# Fitting a minibinder to a SpoIIAA-like protein

The site on this target, a SpoIIAA-like protein from Flavobacteriaceae, posed a familiar chemical problem. Its helices presented leucine, isoleucine and phenylalanine side chains beside lysines and other polar groups, so a binder had to cover an oily surface without stranding the hydrogen-bonding partners around it.

Target sequence: MISIKNTPFYKEAFNELNYSFGNYFLFEGFVVAEINEDVVYSWEKHGKMVSGEIANLYDQNGEDLIYITNRINNYSVNPLGWLQFFKNNYRLKAYGIVTYTKKGYSNTILEKIFMNINIYRYSSLKEAIEWAKITRTSVISAS

Starting binder, 70 residues: SEEKRERAYEKVKDALREYSPEDAGWSDEEVKEIARYITSDDEVLEAVEDMNSNDEIMDYLLEFGERKNQ

Backbone model:
């Protein structure tokens, strides 16, 4: 397993958000998140602030954004947070999970119960980023 | 019915409690809220009525979650 900071992809990010609980790497059309060990990720403590800041930086509610979680650390998610995410009118085009164990993937399946979007699992960060680049809504020619 | 939903809630809560300690981090109140949301789904309510083991219930919930990405 590898952090995005230790890959050639890191230089392609146009912005980076660093919090005490994790880091978010902003790319055209997708976001990569790396959450710290032992965090209990919740809407009130984490998701609300991050969602607002990312939506502001991309100037959208996330409808055209792909979200990739690179799960290099053990942390948990309170899946009720997805209900608040959608209630506050945030969206995602797709959700990619990079896990390095079968148990790591199983731990994220409960999140699917709380959301109704396409969720994809990858065993390498490279595969997930390549998928995001193919799937994203491109505006590169306009910029 | 309300009684059937309460039985399903207790079953799912107990199953999640066993699962939650493995993942470390959900408080008892969070487990209760998660169970309440899950058992608001009528399919789940009907499915777990005839289940009596935490392993069976968790296997079902994981399979149910997989189908949500259909």
């Amino acid at each position: 397993m590898i952090s995005i900071k230790n890959t050639p992809f890191y230089k392609e990010a146009f912005n980076e958000l660093n919090y005490s609980f994790g880091n978010y790497f902003l790319f055209e059309g997708f976001v990569v998140a790396e959450i710290n060990e032992d965090v209990v990720y919740s809407w009130e403590k984490h998701g609300k602030m991050v969602s607002g800041e990312i939506a502001n930086l991309y100037d959208q509610n996330g409808e055209d954004l792909i979200y990739i979680t690179n799960r290099i650390n053990n942390y948990s998610v309170n899946p009720l947070g997805w209900l608040q995410f959608f209630k506050n009118n945030y969206r995602l085009k797709a959700y990619g999970i990079v896990t390095y164990t079968k148990k790591g993937y199983s731990n994220t399946i409960l999140e699917k119960i709380f959301m109704n979007i396409n969720i994809y699992r990858y065993s390498s960060l490279k595969e997930a980023i390549e998928w995001a680049k193919i799937t994203r809504t491109s505006v590169i020619s306009a910029s | 019915s309300e009684e059937k939903r309460e039985r399903a809630y207790e079953k799912v809560k107990d199953a999640l409690r066993e699962y939650s300690p493995e993942d470390a981090g959900w408080s008892d109140e969070e487990v209760k809220e998660i169970a309440r949301y899950i058992t608001s789904d009528d399919e789940v309510l009907e499915a777990v009525e005839d289940m009596n083991s935490n392993d069976e219930i968790m296997d079902y919930l994981l399979e149910f979650g997989e189908r949500k990405n259909q």

All structures and outcomes here came from computation, and no affinity was measured.

In the starting model, the binder's helices 2 and 4 lay against the target's P79, L80, L83, I109, I113 and F114. Binder Y19 and W26 met target L110, and W26 also hydrogen-bonded to the backbone of target V77. Each trial altered the parent, meaning the best design so far. Changed residues always belong to the binder, and the partners they touch belong to the target.

## 1. A24N and N69W

A24, in helix 1, hydrogen-bonded through its backbone to target S76, while N69, in the terminal loop, rested on target K112. Together, A24N and N69W were predicted to be detrimental to binding. No reliable binding arrangement emerged. Either larger side chain might have crowded its surroundings.

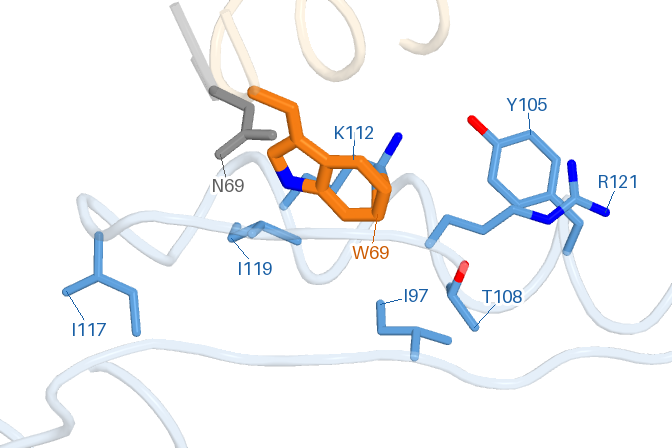
N69W near target Y105, K112 and I117, with the old side chain gray, the new one orange and target residues blue. These views use one predicted model apiece and draw its polar contacts as dashes; the description keeps to bonds found in a majority of the models.

## 2. D23S and F64N

D23S altered a helix 1 residue that grazed target S76, and F64N replaced a helix 4 ring lying on target I113. The binder's predicted grip loosened, and its placement became uncertain. Asparagine would cover an isoleucine poorly, although the serine could also have contributed.

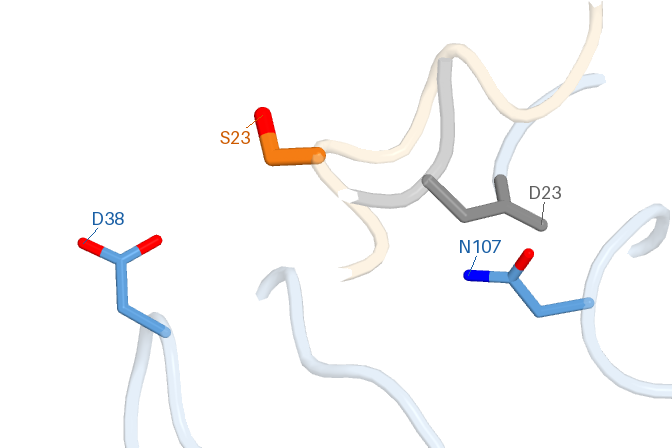
D23S with target D38 and N107.

## 3. I34V and N69V

I34, in helix 2, sat against target P79, L80 and F114, and N69 lay on K112. Under I34V and N69V, the modelled interface became much weaker, with no dependable pose. Shortening I34 may have left a gap in the hydrophobic patch, while valine at 69 offered the lysine nothing polar.

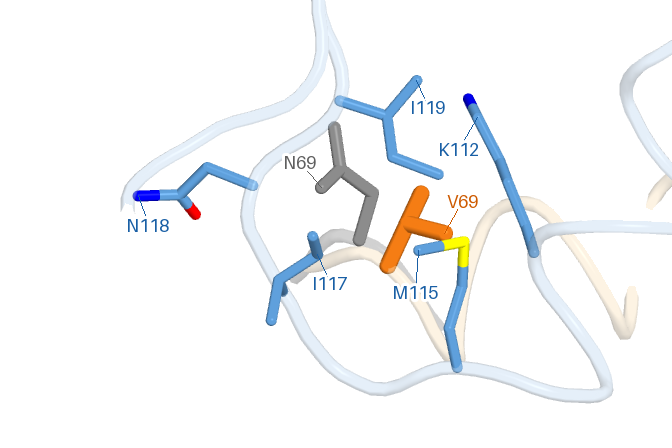
N69V overlaid on the parent's pose, with target K112, M115 and I117.

## 4. I34L and E66K

I34L reshaped the side chain touching target P79, L80 and F114. E66K replaced a helix 4 glutamate that hydrogen-bonded to Y105 and formed a salt bridge with K112. Judged against the parent, the predicted hold was far looser, and no pose could be trusted. Charge reversal beside K112 was an obvious suspect, but leucine's different branching might also have fitted badly.

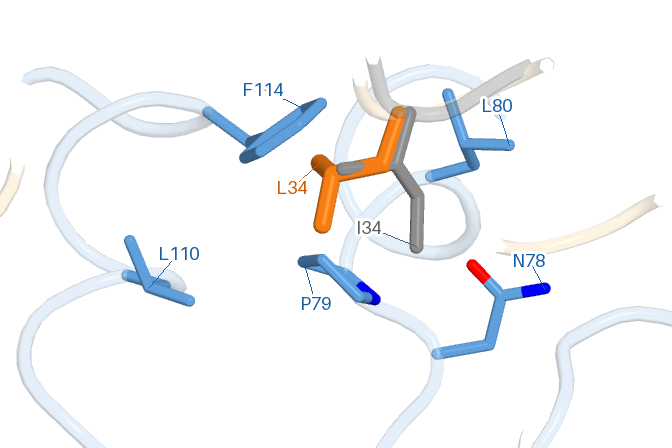
I34L overlaid on the parent's pose, with target P79, L80 and F114.

## 5. L61R and L62A

In helix 4, L61 brushed target I113 and L62 leaned on I109. The pair L61R and L62A was predicted to be highly detrimental, leaving the binder without a convincing position. Putting a charge near I113, stripping cover from I109, or both could explain this.

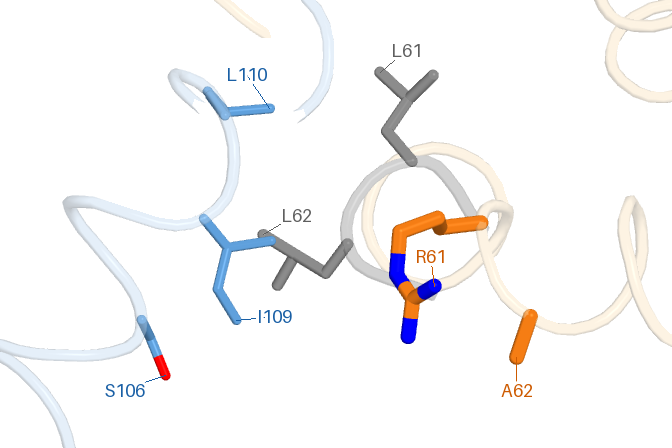
L61R and L62A overlaid on the parent's pose, with target S106, I109 and L110.

## 6. F64Y

F64Y added a hydroxyl to the ring resting on target I113. The predicted grip stayed much as it was, and the parent was retained. Tyrosine still lay against I113, suggesting that the ring supplied the contact and the hydroxyl was merely tolerated.

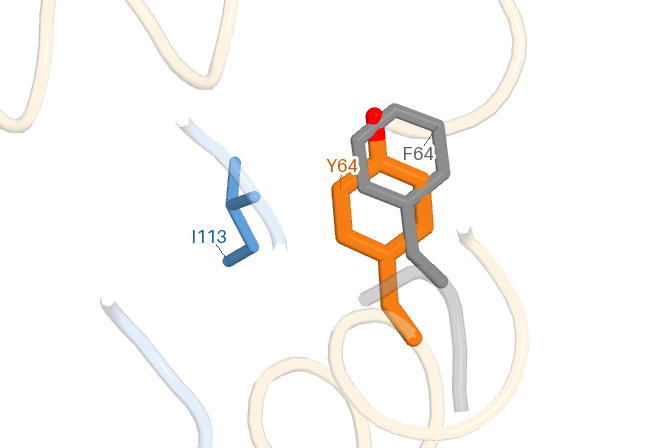
F64Y beside target I113.

## 7. E30K and F64E

E30, in helix 2, hydrogen-bonded to target N78, while F64 covered I113. Under E30K and F64E, the computed interface became far weaker and had no well-defined geometry. Lysine cannot accept a hydrogen bond as glutamate does, and a carboxylate is a poor neighbor for isoleucine. Both replacements of the ring at 64 with polar groups had now fared badly, though neither was tested alone.

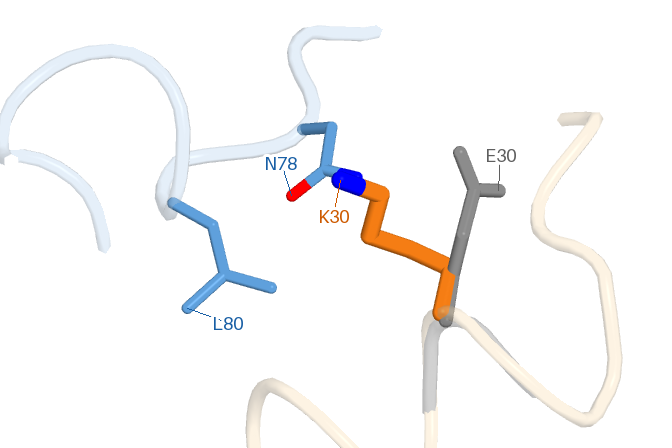
E30K overlaid on the parent's pose, with target N78 and L80.

## 8. L62E and N69D

L62E and N69D put acids at positions touching target I109 and K112, respectively. The predicted hold was neither firmer nor looser than the parent's, so neither was kept. E62 still lay on I109, probably through its methylene groups, and D69 formed a salt bridge with K112. Both may have been harmless, or a gain at one may have offset a loss at the other.

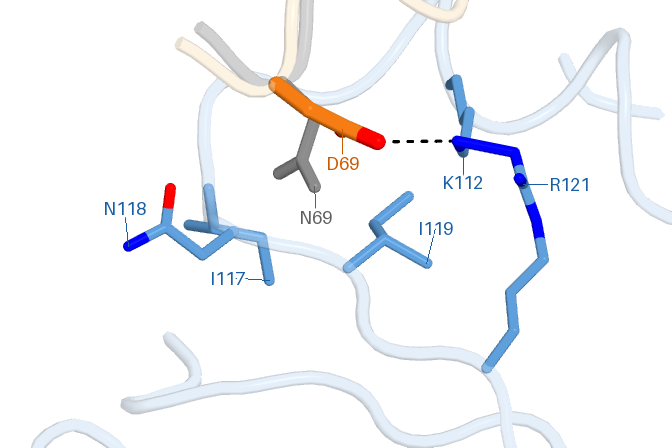
N69D with target K112, I117 and R121.

## 9. E30D and L61V

E30D shortened the acid bonded to target N78, and L61V trimmed the residue at the edge of I113. These changes were predicted to be beneficial for binding, and both were carried into a new parent. D30 kept the N78 hydrogen bond and now also lay against L80, while V61 lightly touched L110 and I113. The shorter acid may have allowed a snugger fit, but its effect was not separated from the valine's.

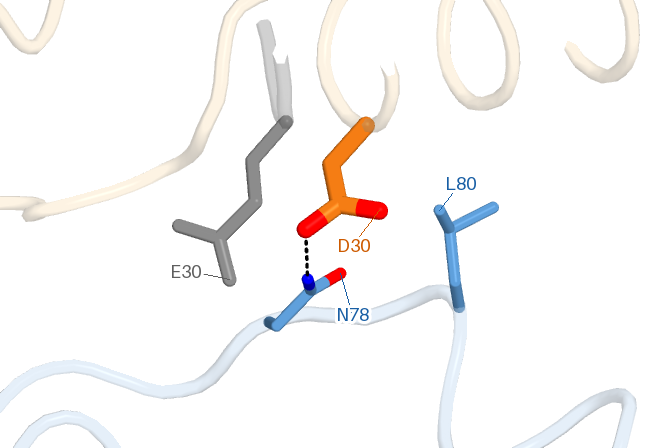
E30D with target N78 and L80.

## 10. E33N and V61E

The binder was altered by E33N, at a helix 2 residue resting on target L80, and V61E, on the fringe of L110 and I113. Its predicted grip loosened sharply, and the model could not place it reliably. Asparagine may have been too short to cover L80. As with the earlier arginine, a charge at 61 may also have been unwelcome near hydrophobic residues.

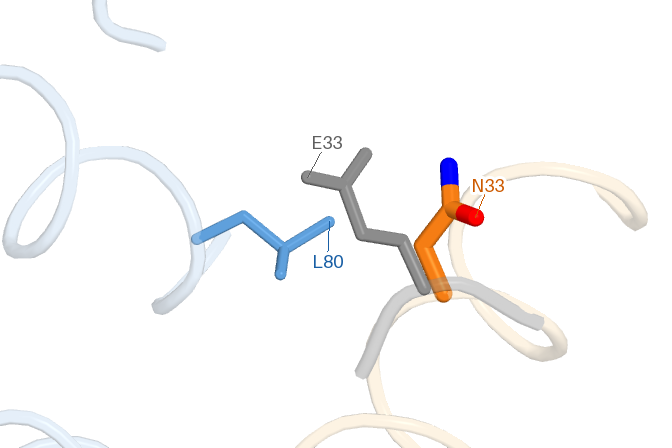
E33N beside target L80.

## 11. L62F

In this parent, L62 touched both I109 and L110 of the target. Under L62F, the modelled interface became neither stronger nor weaker, and leucine stayed. Phenylalanine met the same residues, so there seemed to be room for a ring but little reward for it.

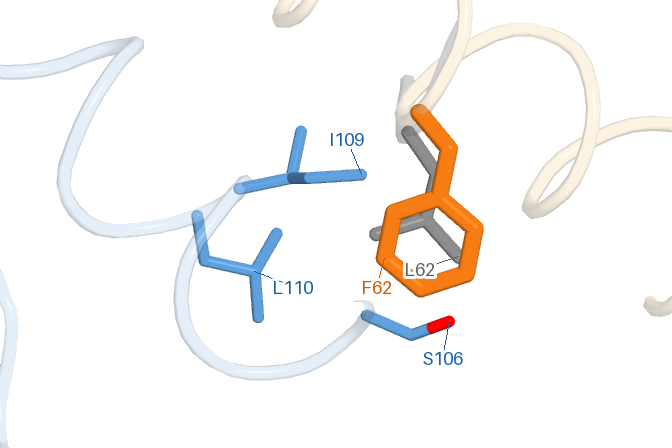
L62F with target S106, I109 and L110.

## 12. L62A and E66F

L62A cut back the side chain on target I109 and L110, while E66F replaced the hydrogen-bond partner of Y105. Against the parent, the predicted hold was much looser, with no credible pose. Alanine may have been too small for a position that accepted leucine, glutamate and phenylalanine. The ring at 66 also could not reproduce glutamate's hydrogen bond, so the cause remained ambiguous.

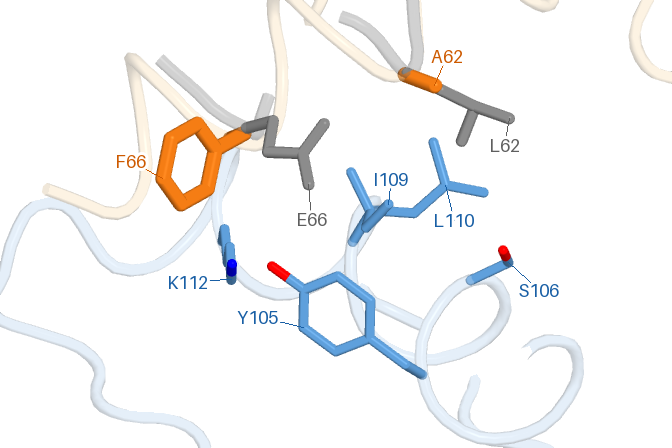
E66F and L62A overlaid on the parent's pose, with target Y105, I109, L110 and K112.

## 13. D30E and V61I

D30E restored the original glutamate where aspartate met target N78 and L80, and V61I enlarged the residue skimming L110 and I113. The combination was predicted to be detrimental. E30 bonded to and lay against N78 but lost L80, while I61 kept the same light contacts and binder D23 gained contact with target K103. This again suggested a preference for shorter side chains at 30, 61 or both.

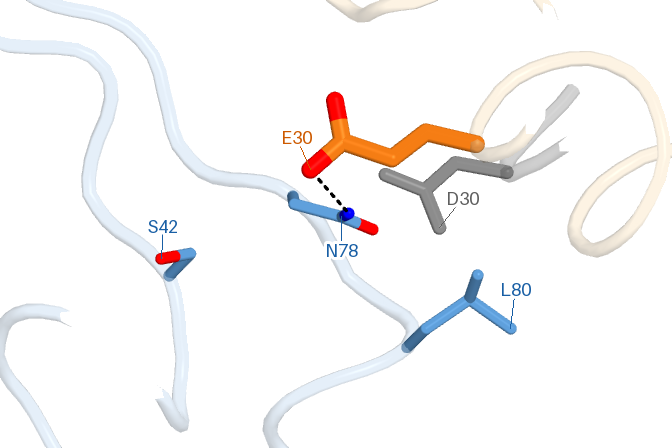
D30E with target S42, N78 and L80.

## 14. G65Y

G65Y placed a large ring in helix 4, where glycine had only just reached target I109, K112 and I113. The binder's predicted grip was greatly loosened, and no trustworthy pose remained. The helix probably passed too close to the target here to admit tyrosine, so glycine's sparse contacts need not have meant spare room.

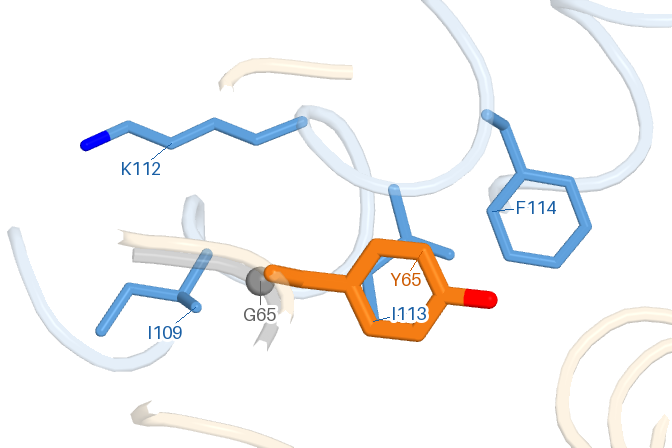
G65Y overlaid on the parent's pose, with target I109, K112, I113 and F114.

## 15. P21R

P21, in helix 1, had no consistent contact with the target. Under P21R, the computed interface became much stronger, and this variant became the parent. R21 made no lasting contact either, although the backbone of distant binder K68 gained a hydrogen bond to target K112. The contacts did not readily explain so large a gain. Removing proline, which lacks a backbone NH, may have let helix 1 settle more favorably.

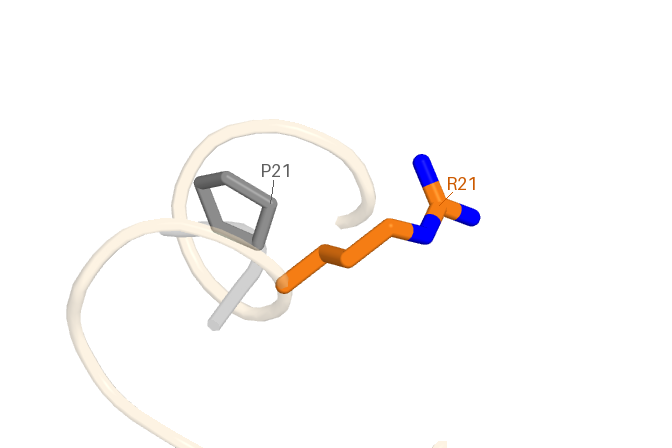
P21R, with no target residue close enough to be drawn.

## 16. D23N and E56D

D23N neutralized an aspartate that by now formed a salt bridge with target K103. E56D shortened a helix 4 residue with no regular target partner. The predicted hold was about the same as the parent's, and neither change was kept. N23 still touched K103 without the salt bridge, D56 stayed off the interface, and binder Y19 lost a hydrogen bond to target N107. Those polar links therefore seemed dispensable here.

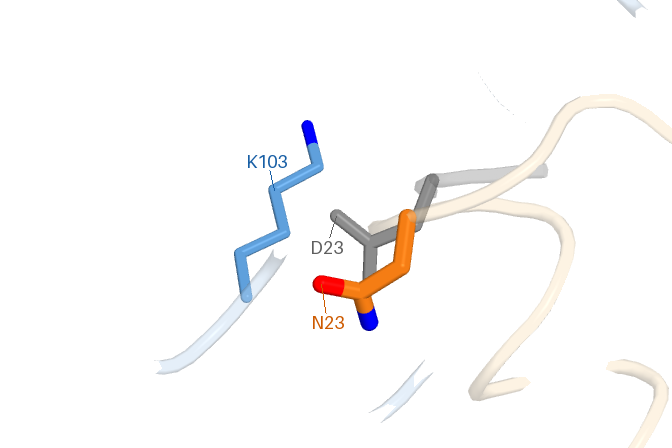
D23N beside target K103.

## 17. R5K and L62F

R5K exchanged basic residues in helix 1, away from the interface, while L62F revisited the contact with target I109 and L110. The pair was predicted to be neutral for binding, and the parent stood. K5 found no partner. F62 additionally reached S106, but binder M58 lost contact with L110, so the ring may simply have redistributed the packing.

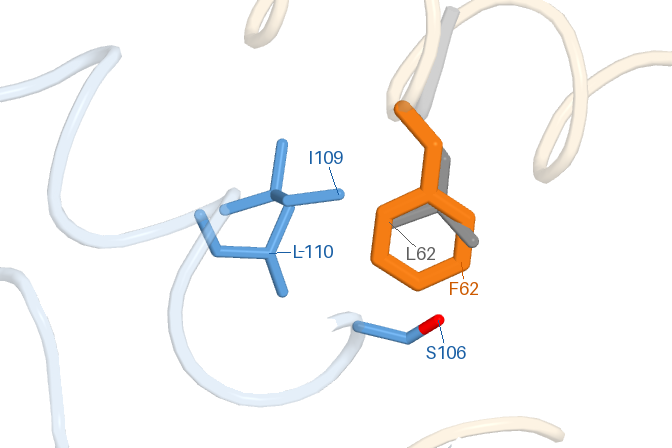
L62F with target S106, I109 and L110.

## What this target wants from a binder

The best design came from trial 15 and carried P21R, E30D and L61V. It had a confidently modelled interface and was predicted to bind far better than the starting binder.

Final sequence: SEEKRERAYEKVKDALREYSREDAGWSDEDVKEIARYITSDDEVLEAVEDMNSNDEIMDYVLEFGERKNQ

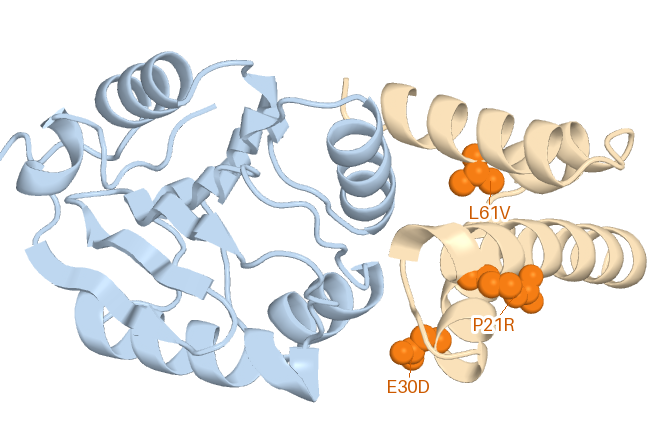
The final complex, with the target pale blue, the binder pale orange and side chains differing from the start as orange spheres.

The predictions favored broad coverage of the target's hydrophobic patch. Binder Y19, W26, E33, I34, Y37, I38, M58, L62 and F64 supplied it, although several were never varied. The results supported keeping isoleucine at 34, an aromatic ring at 64 against target I113, and a side chain larger than alanine at 62 against target I109 and L110.

Around that patch, the predictions favored aspartate at 30 for target N78 and L80, paired with valine at 61, and glutamate at 66 for target Y105. Away from the contact surface, arginine was strongly preferred to proline at 21.

The clearest thing to avoid was a bulky ring in place of G65. The predictions also argued against charges at 61, polar replacements for the ring at 64, alanine at 62 and lysine at 30 or 66, though each of those warnings came from changes made in pairs.